Antibody Fv design against a Granulicella DUF4160 protein

The target is a DUF4160 domain-containing protein from Granulicella.

Target sequence: MPTILRFRGFNIMVFTDDHEPAHIHARGRGVQAVFLLNCAGGPVLLQRSEGTTVAEEAALARFITENRAILCEAWEELHGHTRSA

Starting Fv, numbered sequentially along each chain: VH: QVQLVQSGAEVKKPGSSVKVSCKASGGTFKPLAVSWVRQAPGQGLEWMGGIVPINGKTNYAQKFQGRVTITADESTSTAYMELSSLRSEDTAVYYCARLFGGDDDDDDDDDDDEPIWGQGTTVTVSS VL: QSALTQPASVSASPGQSITISCTGTSSDVRLLQLVSWYQQHPGKAPKLLIFDVDKRASGVSHRFSGSKSGNTASLTISGLQAEDEADYYCSSILSPIRDVFGTGTKVTVL

In silico complex, binder last:
């Protein structure tokens, strides 16, 4: 999965498989969290996590929200999106 | 270690087309995205467009829309840029670059994510 | 179309510090998320100095630093040397296949 951004030791990655709703993997130091992007509007939502702390998850959600525009554009470009978001 | 190697210099007449190739050297290097950037003599750097090789998705700068076509051949790790209806103002050095991308399993700081540029291809349009 | 605006030229004496600004338009919130800086000597290809706003490329002197505040990214060159005389460009990656380059700044060492 390609890395789009980096944040405090996490790689912020977009899936290249387009069979899922738009979402982000944040992975670093053997831990990870997955966030739903909600590119059409609404909050960035933690979907699941493995080994991340609550503080890390909150910081990640804030970072992903602040950078949603580039992450959503990356999702569309990497998945060859055929519909408007 | 990994390099982007471009095709050689070209001299073209107005109204013709040019196709520049950009091959990734060093094994199975498959960039997430390949961009094309040009620089006319005495002028700044100008982004022309890019492609995602895995799915063929392209985006073009508005200035070049309708004249530029970017393609990729994933099996040969080669991207191509074709510019049609050439004019003298298209005389420039054309670069391919991996400006965006990185490894999803990189365990080091970020040196592997640095932009990589091809050596440039000079295209001269003269009558 | 949106551009990153840089001063046309900056000059200073050897040993001084300079800062080159790169200002985005307020109409595109993506313009300063992933900023790079390039150095270009006459007749040469651009050389990467800074990527991801403030990370130095391999082999680049610690005299070069990058930062961002608001709608402006900055390249600072400390301890200015004669070989720093060159053109400098900022760039921003807006998405995997959408980029923009700044207008360029000529640095003259007096």
């Amino acid at each position: 999965m390609p890395t789009i951004l980096r944040f405090r030791g996490f790689n912020i990655m977009v899936f290249t498989d387009d069979h899922e709703p738009a979402h982000i993997h944040a992975r670093g130091r053997g831990v990870q969290a997955v966030f739903l992007l909600n590119c059409a509007g609404g909050p960035v939502l933690l979907q699941r996590s493995e080994g991340t702390t609550v503080a890390e998850e909150a910081a990640l959600a804030r970072f992903i929200t602040e950078n949603r525009a580039i992450l959503c554009e990356a999702w569309e470009e990497l998945h060859g999106h055929t519909r408007s978001a | 270690q990994v390099q982007l190697v471009q095709s050689g210099a070209e001299v073209k007449k107005p109204g013709s087309s040019v196709k520049v190739s950009c091959k990734a050297s060093g094994g199975t290097f498959k960039p997430l995205a390949v961009s094309w950037v040009r620089q006319a003599p005495g002028q700044g750097l100008e982004w022309m467009g890019g492609i995602v090789p895995i799915n063929g998705k392209t985006n073009y700068a508005q200035k070049f829309q309708g004249r530029v076509t970017i393609t990729a051949d994933e099996s040969t790790s080669t991207a191509y840029m074709e510019l049609s209806s050439l004019r003298s103002e298209d005389t420039a050095v054309y670069y391919c670059a991996r400006l965006f991308g990185g490894d999803d399993d990189d365990d080091d700081d970020d040196d592997d994510d640095e932009p990589i540029w091809g050596q440039g291809t000079t295209v001269t349009v003269s009558s | 179309q949106s551009a990153l605006t840089q001063p046309a030229s900056v000059s200073a004496s050897p040993g001084q510090s300079i800062t080159i600004s790169c200002t985005g338009t307020s109409s595109d919130v993506r313009l300063l998320q992933l900023v790079s800086w390039y150095q270009q000597h006459p007749g040469k290809a651009p050389k990467l100095l800074i990527f991801d706003v403030d990370k130095r490329a391999s082999g680049v002197s610690h005299r070069f630093s990058g930062s961002k505040s608001g709608n402006t990214a900055s390249l600072t060159i400390s301890g200015l040397q004669a070989e720093d005389e060159a053109d400098y460009y900022c760039s921003s990656i807006l998405s995997p296949i959408r980029d923009v380059f700044g207008t360029g700044t000529k640095v003259t060492v007096l």

All structures and binding effects described here come from computation rather than measurement.

Round 1. For binding to the target, light-chain Q33K is predicted to be beneficial. In CDR-L1, Q33 only grazes the helical target residue N67, whereas K33 hydrogen bonds to it. Light-chain R30 also gains packing on target I70, and heavy-chain N59 a hydrogen bond to target E77. The long, flexible lysine may reach N67 more easily in this setting, though the gain could also come from those indirect changes. This variant becomes the running best.

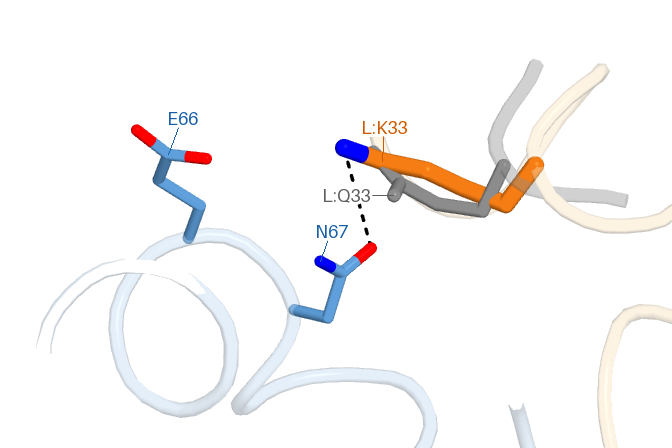
Light-chain Q33K beside target E66 and N67, with the old side chain in gray, the new one in orange and target residues in blue. Each close-up shows one of several predicted models, with close polar atoms joined by dashes; only those that persist from model to model count as bonds in the text.

Round 2. The heavy-chain F100W + D105N variant is predicted to bind about as well as the running best. In CDR-H3, F100 packs on target I4, a strand residue. The larger W100 keeps that contact, adds target P2 and L78, and hydrogen bonds to the backbone of target T3. Position 105 goes from no steady contact to brushing target M1. The added contacts bring no net gain, and neither swap is kept.

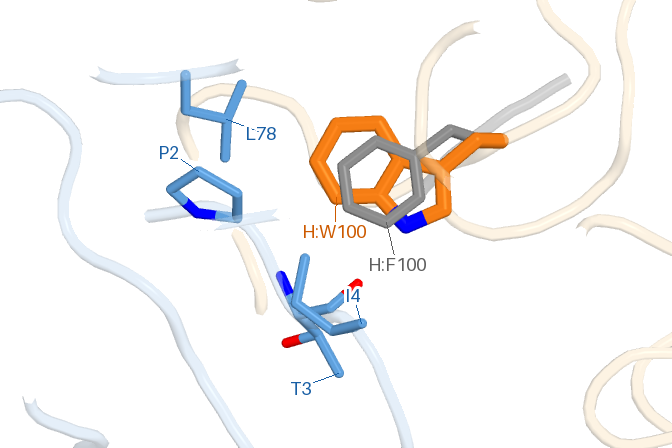
Heavy-chain F100W with target P2, T3, I4 and L78.

Round 3. As a result of heavy-chain D105L + light-chain P96L, predicted affinity increases. In CDR-L3, P96 packs only on target A74. L96 covers target A74, E77 and L78, and its backbone hydrogen bonds to E77. Leucine offers a longer nonpolar side chain and the backbone NH that proline lacks, both plausibly useful against this helix. Heavy-chain L105 merely grazes target M1, so L96 is the likelier contributor, though it is not tested alone. Heavy-chain V52 and N59 lose their contacts with target L78 and E77, respectively, and light-chain L34 leaves target I70. Both swaps are carried forward.

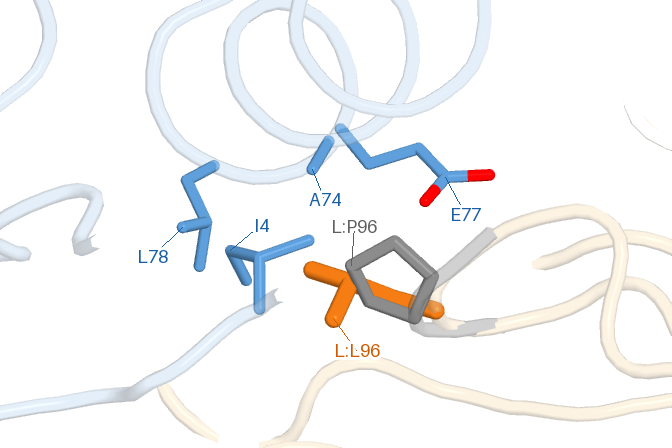
Light-chain P96L with target I4, A74, E77 and L78.

Round 4. When light-chain K55E is introduced into the running best, modelled binding is left essentially unchanged. Reversing this CDR-L2 charge removes a positive group near target R6, but lysine and glutamate both make only marginal contact with it, perhaps too little for charge to matter here. Packing on target I70 passes from light-chain K33 to L34, and heavy-chain V52 meets target E77. The swap is not kept.

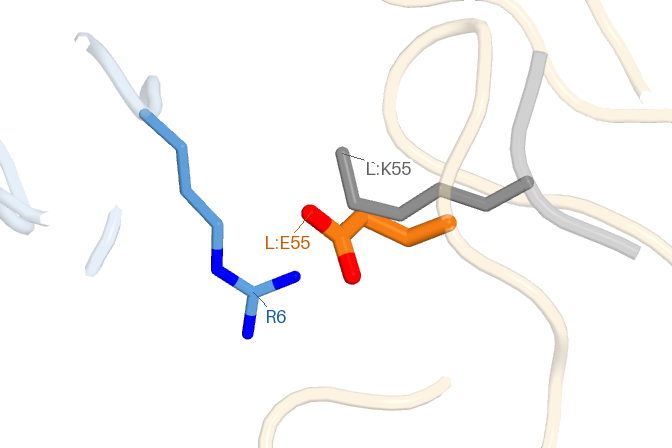
Light-chain K55E near target R6.

Round 5. If light-chain S95V is made, binding is predicted to be far poorer. S95 in CDR-L3 packs on target E73 and hydrogen bonds to target E77. With valine, the complex cannot be placed reliably, so there are no new contacts to read. Valine has no hydroxyl and adds a nonpolar branch beside these carboxylates, which suggests that the site needs a small hydrogen-bond donor. Serine stays.

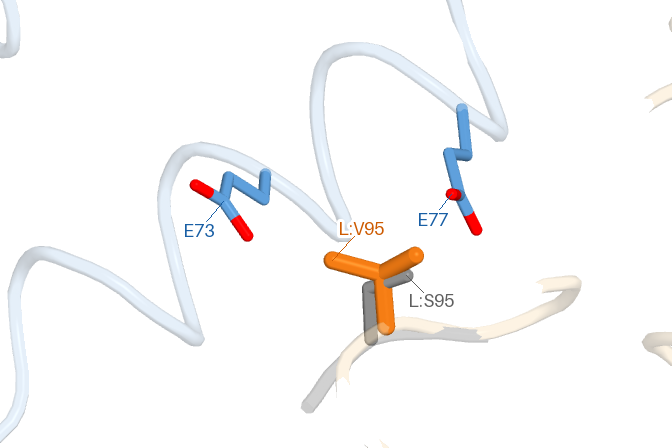
Light-chain S95V with target E73 and E77.

Round 6. Under the heavy-chain F100I variant, interaction with the target is expected to be about the same. Isoleucine only skims target I4, on which phenylalanine packs. Together with round 2, this suggests that position 100 tolerates hydrophobic side chains of quite different sizes. F100 remains.

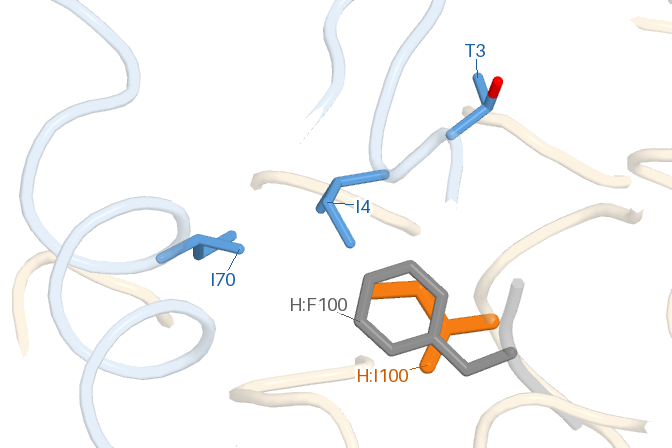
Heavy-chain F100I with target T3, I4 and I70.

Round 7. For binding to the target, heavy-chain G56W + D111Y is predicted to be strongly detrimental. Position 56 in CDR-H2 has no lasting contact before or after, and position 111 in CDR-H3 goes from none to grazing target M1 and R6. Light-chain R30 gains a salt bridge with target E73, and L34 replaces light-chain K33 on target I70. These contacts do not explain the drop. Replacing glycine may strain CDR-H2, or losing the aspartate may disturb CDR-H3. Both swaps are discarded.

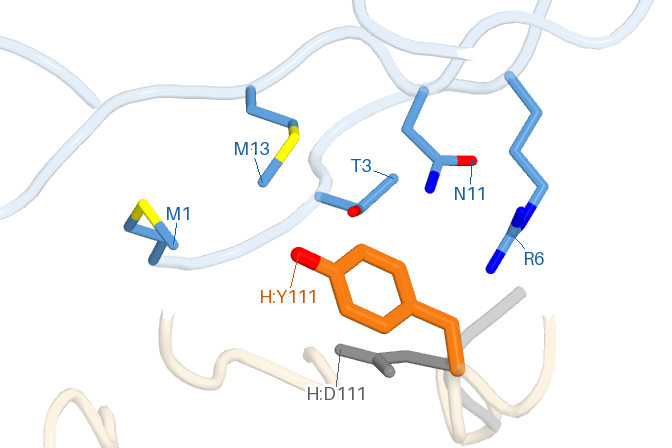
Heavy-chain D111Y with target M1, T3, R6, N11 and M13.

Round 8. The light-chain K33Q variant is modelled as no different from the running best in binding. K33 by now packs on target I70. The restored glutamine does too, and hydrogen bonds to the backbone of target E66, while light-chain L34 regains I70. The advantage seen in round 1 therefore seems to depend on context, with either long polar side chain serving here. K33 stays.

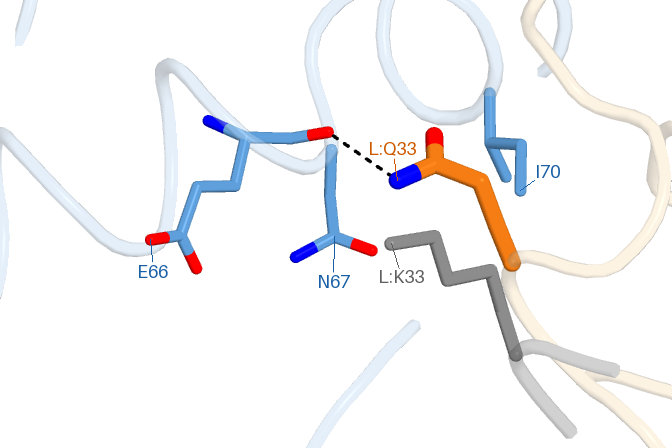
Light-chain K33Q with target E66, N67 and I70.

Round 9. As a result of heavy-chain G101E + D103E, predicted affinity holds. In CDR-H3, G101 brushes target T3 and E101 brushes target P2. D103 has a backbone-to-backbone hydrogen bond with target M1, whereas E103 only grazes M1 and target T16. Light-chain R30 gains a salt bridge with target E73, and L34 again takes over target I70 from light-chain K33. Gains and losses may cancel, with neither glutamate finding a firm partner. Neither is kept.

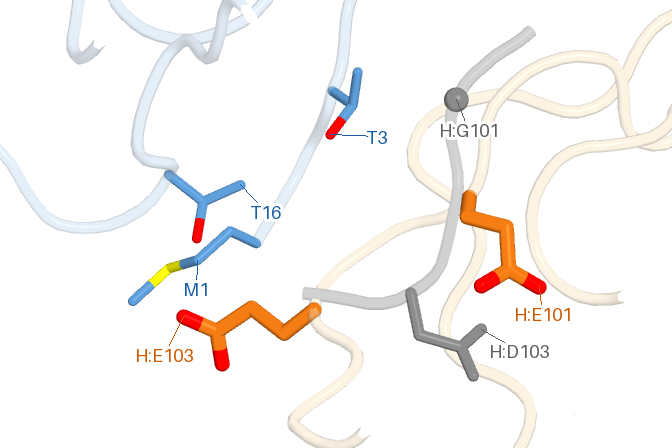
Heavy-chain G101E + D103E with target M1, T3 and T16.

Round 10. When heavy-chain D111Y + D113T + light-chain L96W is introduced, predicted binding is severely weakened. No trustworthy arrangement of the complex emerges. Beforehand, heavy-chain D113 packs on and salt bridges with target R6, light-chain L96 lies against target A74, E77 and L78, and heavy-chain D111 has no steady partner. Threonine cannot form that salt bridge, tryptophan may crowd the helix, and D111Y also featured in the loss in round 7. The causes cannot be separated, and all are dropped.

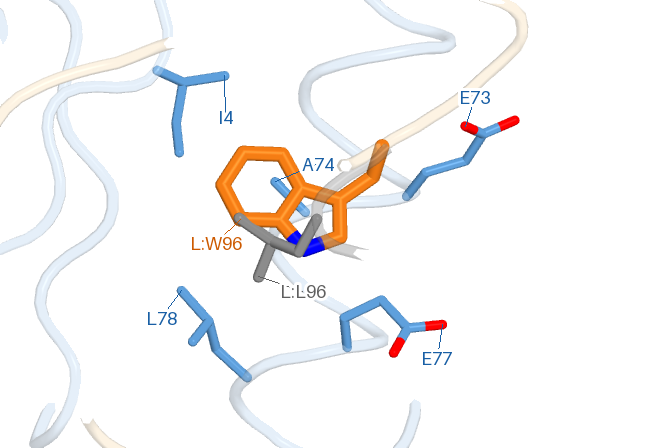
Light-chain L96W with target I4, E73, A74, E77 and L78.

Round 11. If heavy-chain D103Y + L105D + light-chain K55E is made, binding is predicted to be better. Heavy-chain position 103 trades its backbone hydrogen bond with target M1 for tyrosine packing on target T16, where a broad ring can cover the threonine methyl group. Position 105 still just brushes M1. Light-chain E55 has no steady contact, but nearby D52 gains a salt bridge with target R6, perhaps helped by the removal of lysine's positive charge. K55E alone was neutral, making Y103 or the combination the likelier explanation. All three swaps enter the running best.

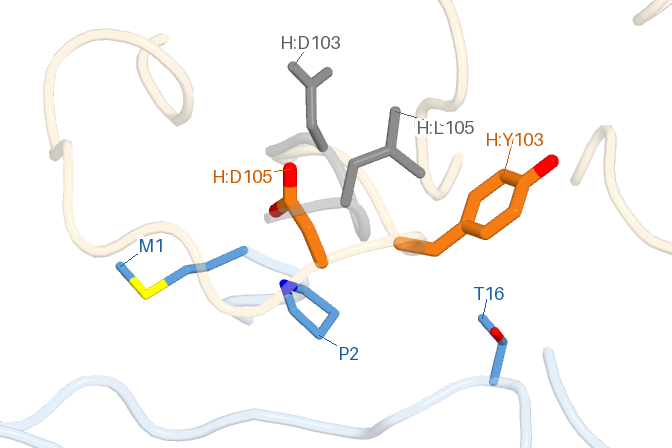
Heavy-chain D103Y + L105D with target M1, P2 and T16.

Round 12. Under the heavy-chain L32F + light-chain D52L variant, interaction with the target is expected to be disfavoured. In CDR-H1, L32 packs on target P2 and L78. F32 keeps P2 but exchanges L78 for target M1 and T16, while heavy-chain I54 and Y103 lose T16, suggesting that the ring displaces them. Light-chain L52 packs on target R6 but cannot form a salt bridge, a role that light-chain E55 takes up. Light-chain L34 gains target I4, and K33 loses target I70. Either swap could be responsible, and neither is kept.

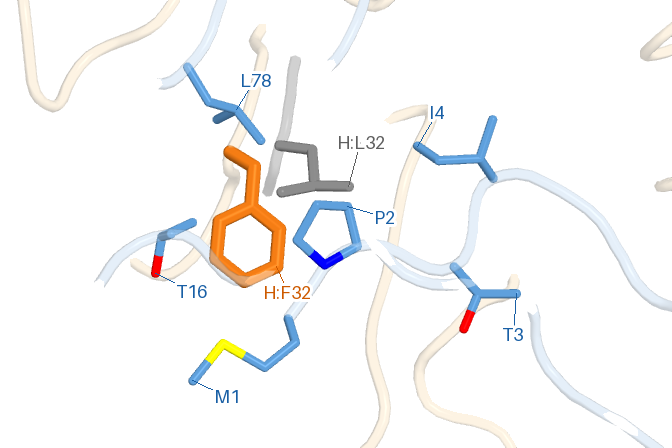
Heavy-chain L32F with target M1, P2, T3, I4, T16 and L78.

Round 13. For binding to the target, heavy-chain D105A + light-chain D52T is predicted to be beneficial. A105 gives up a faint contact with target M1. In CDR-L2, T52 replaces the salt bridge to target R6 with a hydrogen bond to its backbone, and packs on target F63. Threonine's hydroxyl and methyl seem suited to a site offering both exposed backbone and an aromatic ring. Heavy-chain G101 also gains a backbone-to-backbone hydrogen bond with target T3, heavy-chain D113 packs on T3, and light-chain E55 hydrogen bonds to the backbone of target R8. The swaps share the credit and are both carried forward.

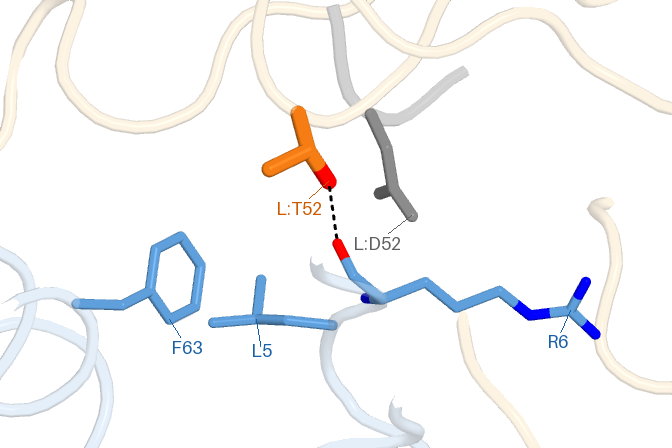
Light-chain D52T with target L5, R6 and F63.

Round 14. The heavy-chain L32Y + light-chain L96Y variant is predicted to be a much weaker binder than the running best. Y32 loses leucine's packing on target P2 and L78. Y96 keeps target I4, A74 and L78 and the backbone hydrogen bond to target E77, but trades packing on E77 for P2. Heavy-chain P31 gains target P2 and T16, and N59 regains E77, while heavy-chain G102, Y103 and D113 lose interactions with target M1, T16 and T3, respectively. The rings may be too bulky around P2, pushing CDR-H3 out of place. Both leucines stay.

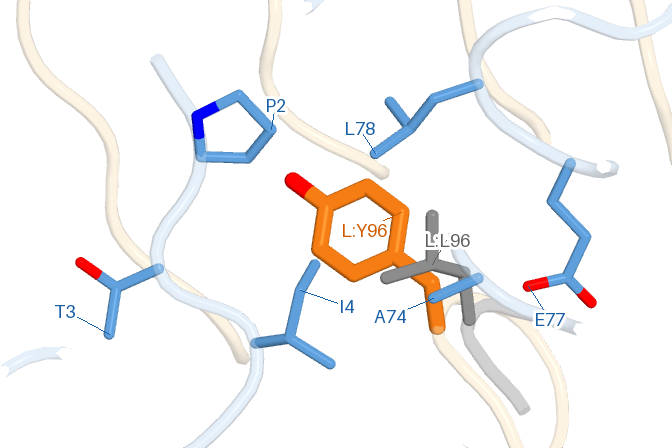
Light-chain L96Y with target P2, T3, I4, A74, E77 and L78.

Round 15. As a result of heavy-chain G101P + Y103G + light-chain K33Q, predicted affinity decreases sharply. P101, which has no backbone NH, loses glycine's hydrogen bond with target T3, and G103 has no ring to lay on target T16. Heavy-chain G102 lets go of target M1 as A105 takes it up, and heavy-chain D113 moves from T3 to target R6. Light-chain Q33 replaces lysine's glancing contacts with packing on target I70 and a hydrogen bond to the backbone of target E66. Since K33Q was neutral in round 8, the CDR-H3 swaps are the likelier cause. None is kept.

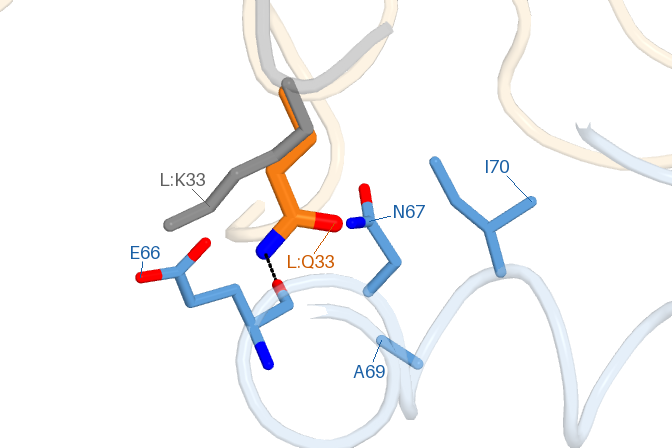
Light-chain K33Q with target E66, N67, A69 and I70.

Round 16. When heavy-chain D113E + light-chain R30F is introduced, modelled binding is greatly weakened. E113 still packs on target T3 and reaches target R6 for packing and a salt bridge, but loses aspartate's hydrogen bond to T3. In CDR-L1, F30 keeps arginine's packing on target A69 and I70 and adds target E73, whose charge it cannot complement. Light-chain T52 and E55 lose their hydrogen bonds to the backbone of target R6 and R8. Those bonds may be worth more than the new salt bridge. Both swaps are discarded.

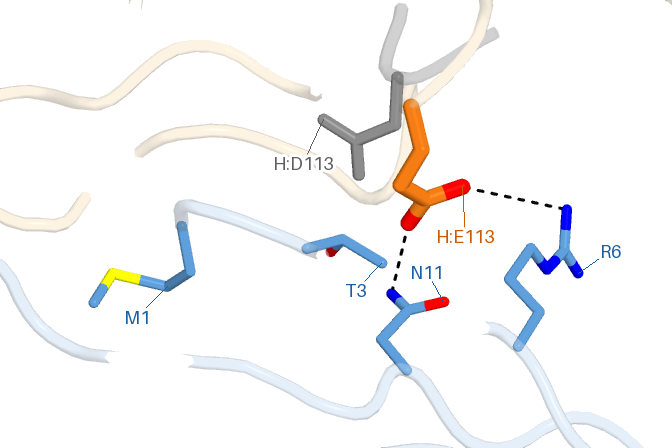
Heavy-chain D113E with target M1, T3, R6 and N11.

Round 17. If heavy-chain L32N + D113L is made, binding is expected to be poorer. Polar N32 abandons the nonpolar target residues P2 and L78, and L113 packs on target T3 and R6 without the hydrogen bond to T3. The binder shifts on the target, separating heavy-chain G102 from target M1, heavy-chain Y103 from target T16, and light-chain F51 from R6. Either original residue may help hold the Fv in register, and both are retained.

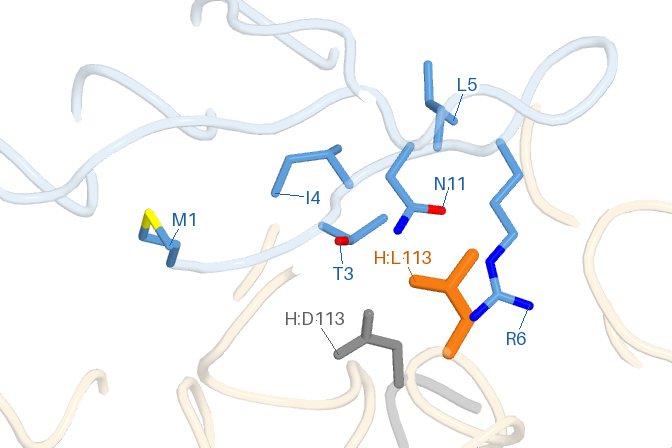
Heavy-chain D113L with target M1, T3, I4, L5, R6 and N11.

Round 18. Under the heavy-chain N55Y + D107L variant, interaction with the target is predicted to be strongly disfavoured. In CDR-H2, N55 hydrogen bonds to the backbone of target E77 and L78, at the end of a helix. Y55 instead bonds to the backbone of target T16 and packs on target L78 and H81. In CDR-H3, position 107 goes from brushing target M1 to packing on target M13 and R27. Heavy-chain G101 and D113 lose their hydrogen bonds with target T3, and light-chain T52 loses its bond with target R6. The new packing seems to draw the binder away from these polar anchors. Neither swap is kept.

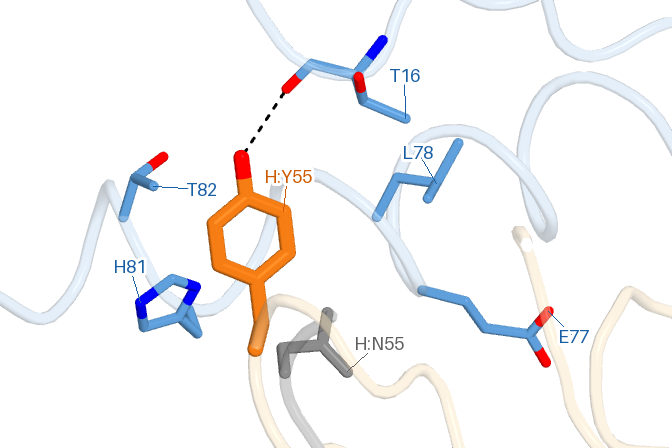
Heavy-chain N55Y with target T16, E77, L78, H81 and T82.

The best design overall comes from round 13 and carries heavy-chain D103Y + D105A and light-chain Q33K + D52T + K55E + P96L. It has a confidently modelled interface and is predicted to bind far better than the starting Fv.

Final sequence: VH: QVQLVQSGAEVKKPGSSVKVSCKASGGTFKPLAVSWVRQAPGQGLEWMGGIVPINGKTNYAQKFQGRVTITADESTSTAYMELSSLRSEDTAVYYCARLFGGYDADDDDDDDDEPIWGQGTTVTVSS VL: QSALTQPASVSASPGQSITISCTGTSSDVRLLKLVSWYQQHPGKAPKLLIFTVDERASGVSHRFSGSKSGNTASLTISGLQAEDEADYYCSSILSLIRDVFGTGTKVTVL

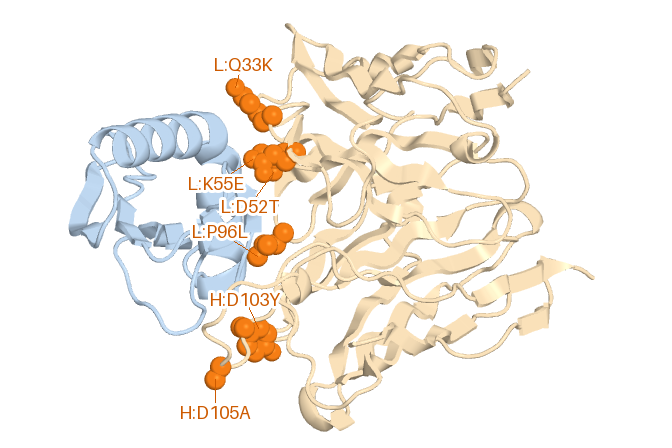
The whole final complex, with the target in pale blue, the binder in pale orange and side chains that differ from the start as orange spheres.

The predictions favour a binder that spans the target's N-terminal segment and the helical face running from E66 to L78. On the helix, they favour a small hydrogen-bond donor at light-chain 95 for target E77, and leucine at light-chain 96 against target I4, A74, E77 and L78. Heavy-chain L32 bridges target P2 and L78, heavy-chain N55 bonds to the helix-end backbone, and light-chain R30 and L34 cover target I70.

Along the N-terminal segment, the predictions favour precise hydrogen bonds: heavy-chain G101 and G102 to the backbone of target T3 and M1, heavy-chain D113 to T3, and light-chain T52 and E55 to the backbone of target R6 and R8. Heavy-chain Y103 adds an aromatic contact on target T16. A salt bridge to R6 appears dispensable. Heavy-chain 100 tolerates several hydrophobic side chains, and light-chain 33 accepts lysine or glutamine.

The clearest thing to avoid is valine at light-chain 95. With less certainty, because these swaps come in combinations, the predictions also disfavour aromatic rings at heavy-chain 32, 55, 56 and 111 or light-chain 30 and 96, replacing heavy-chain D113, and pairing proline at heavy-chain 101 with glycine at 103. Extra packing is not expected to help when it displaces the hydrogen bonds along the target's N-terminal segment.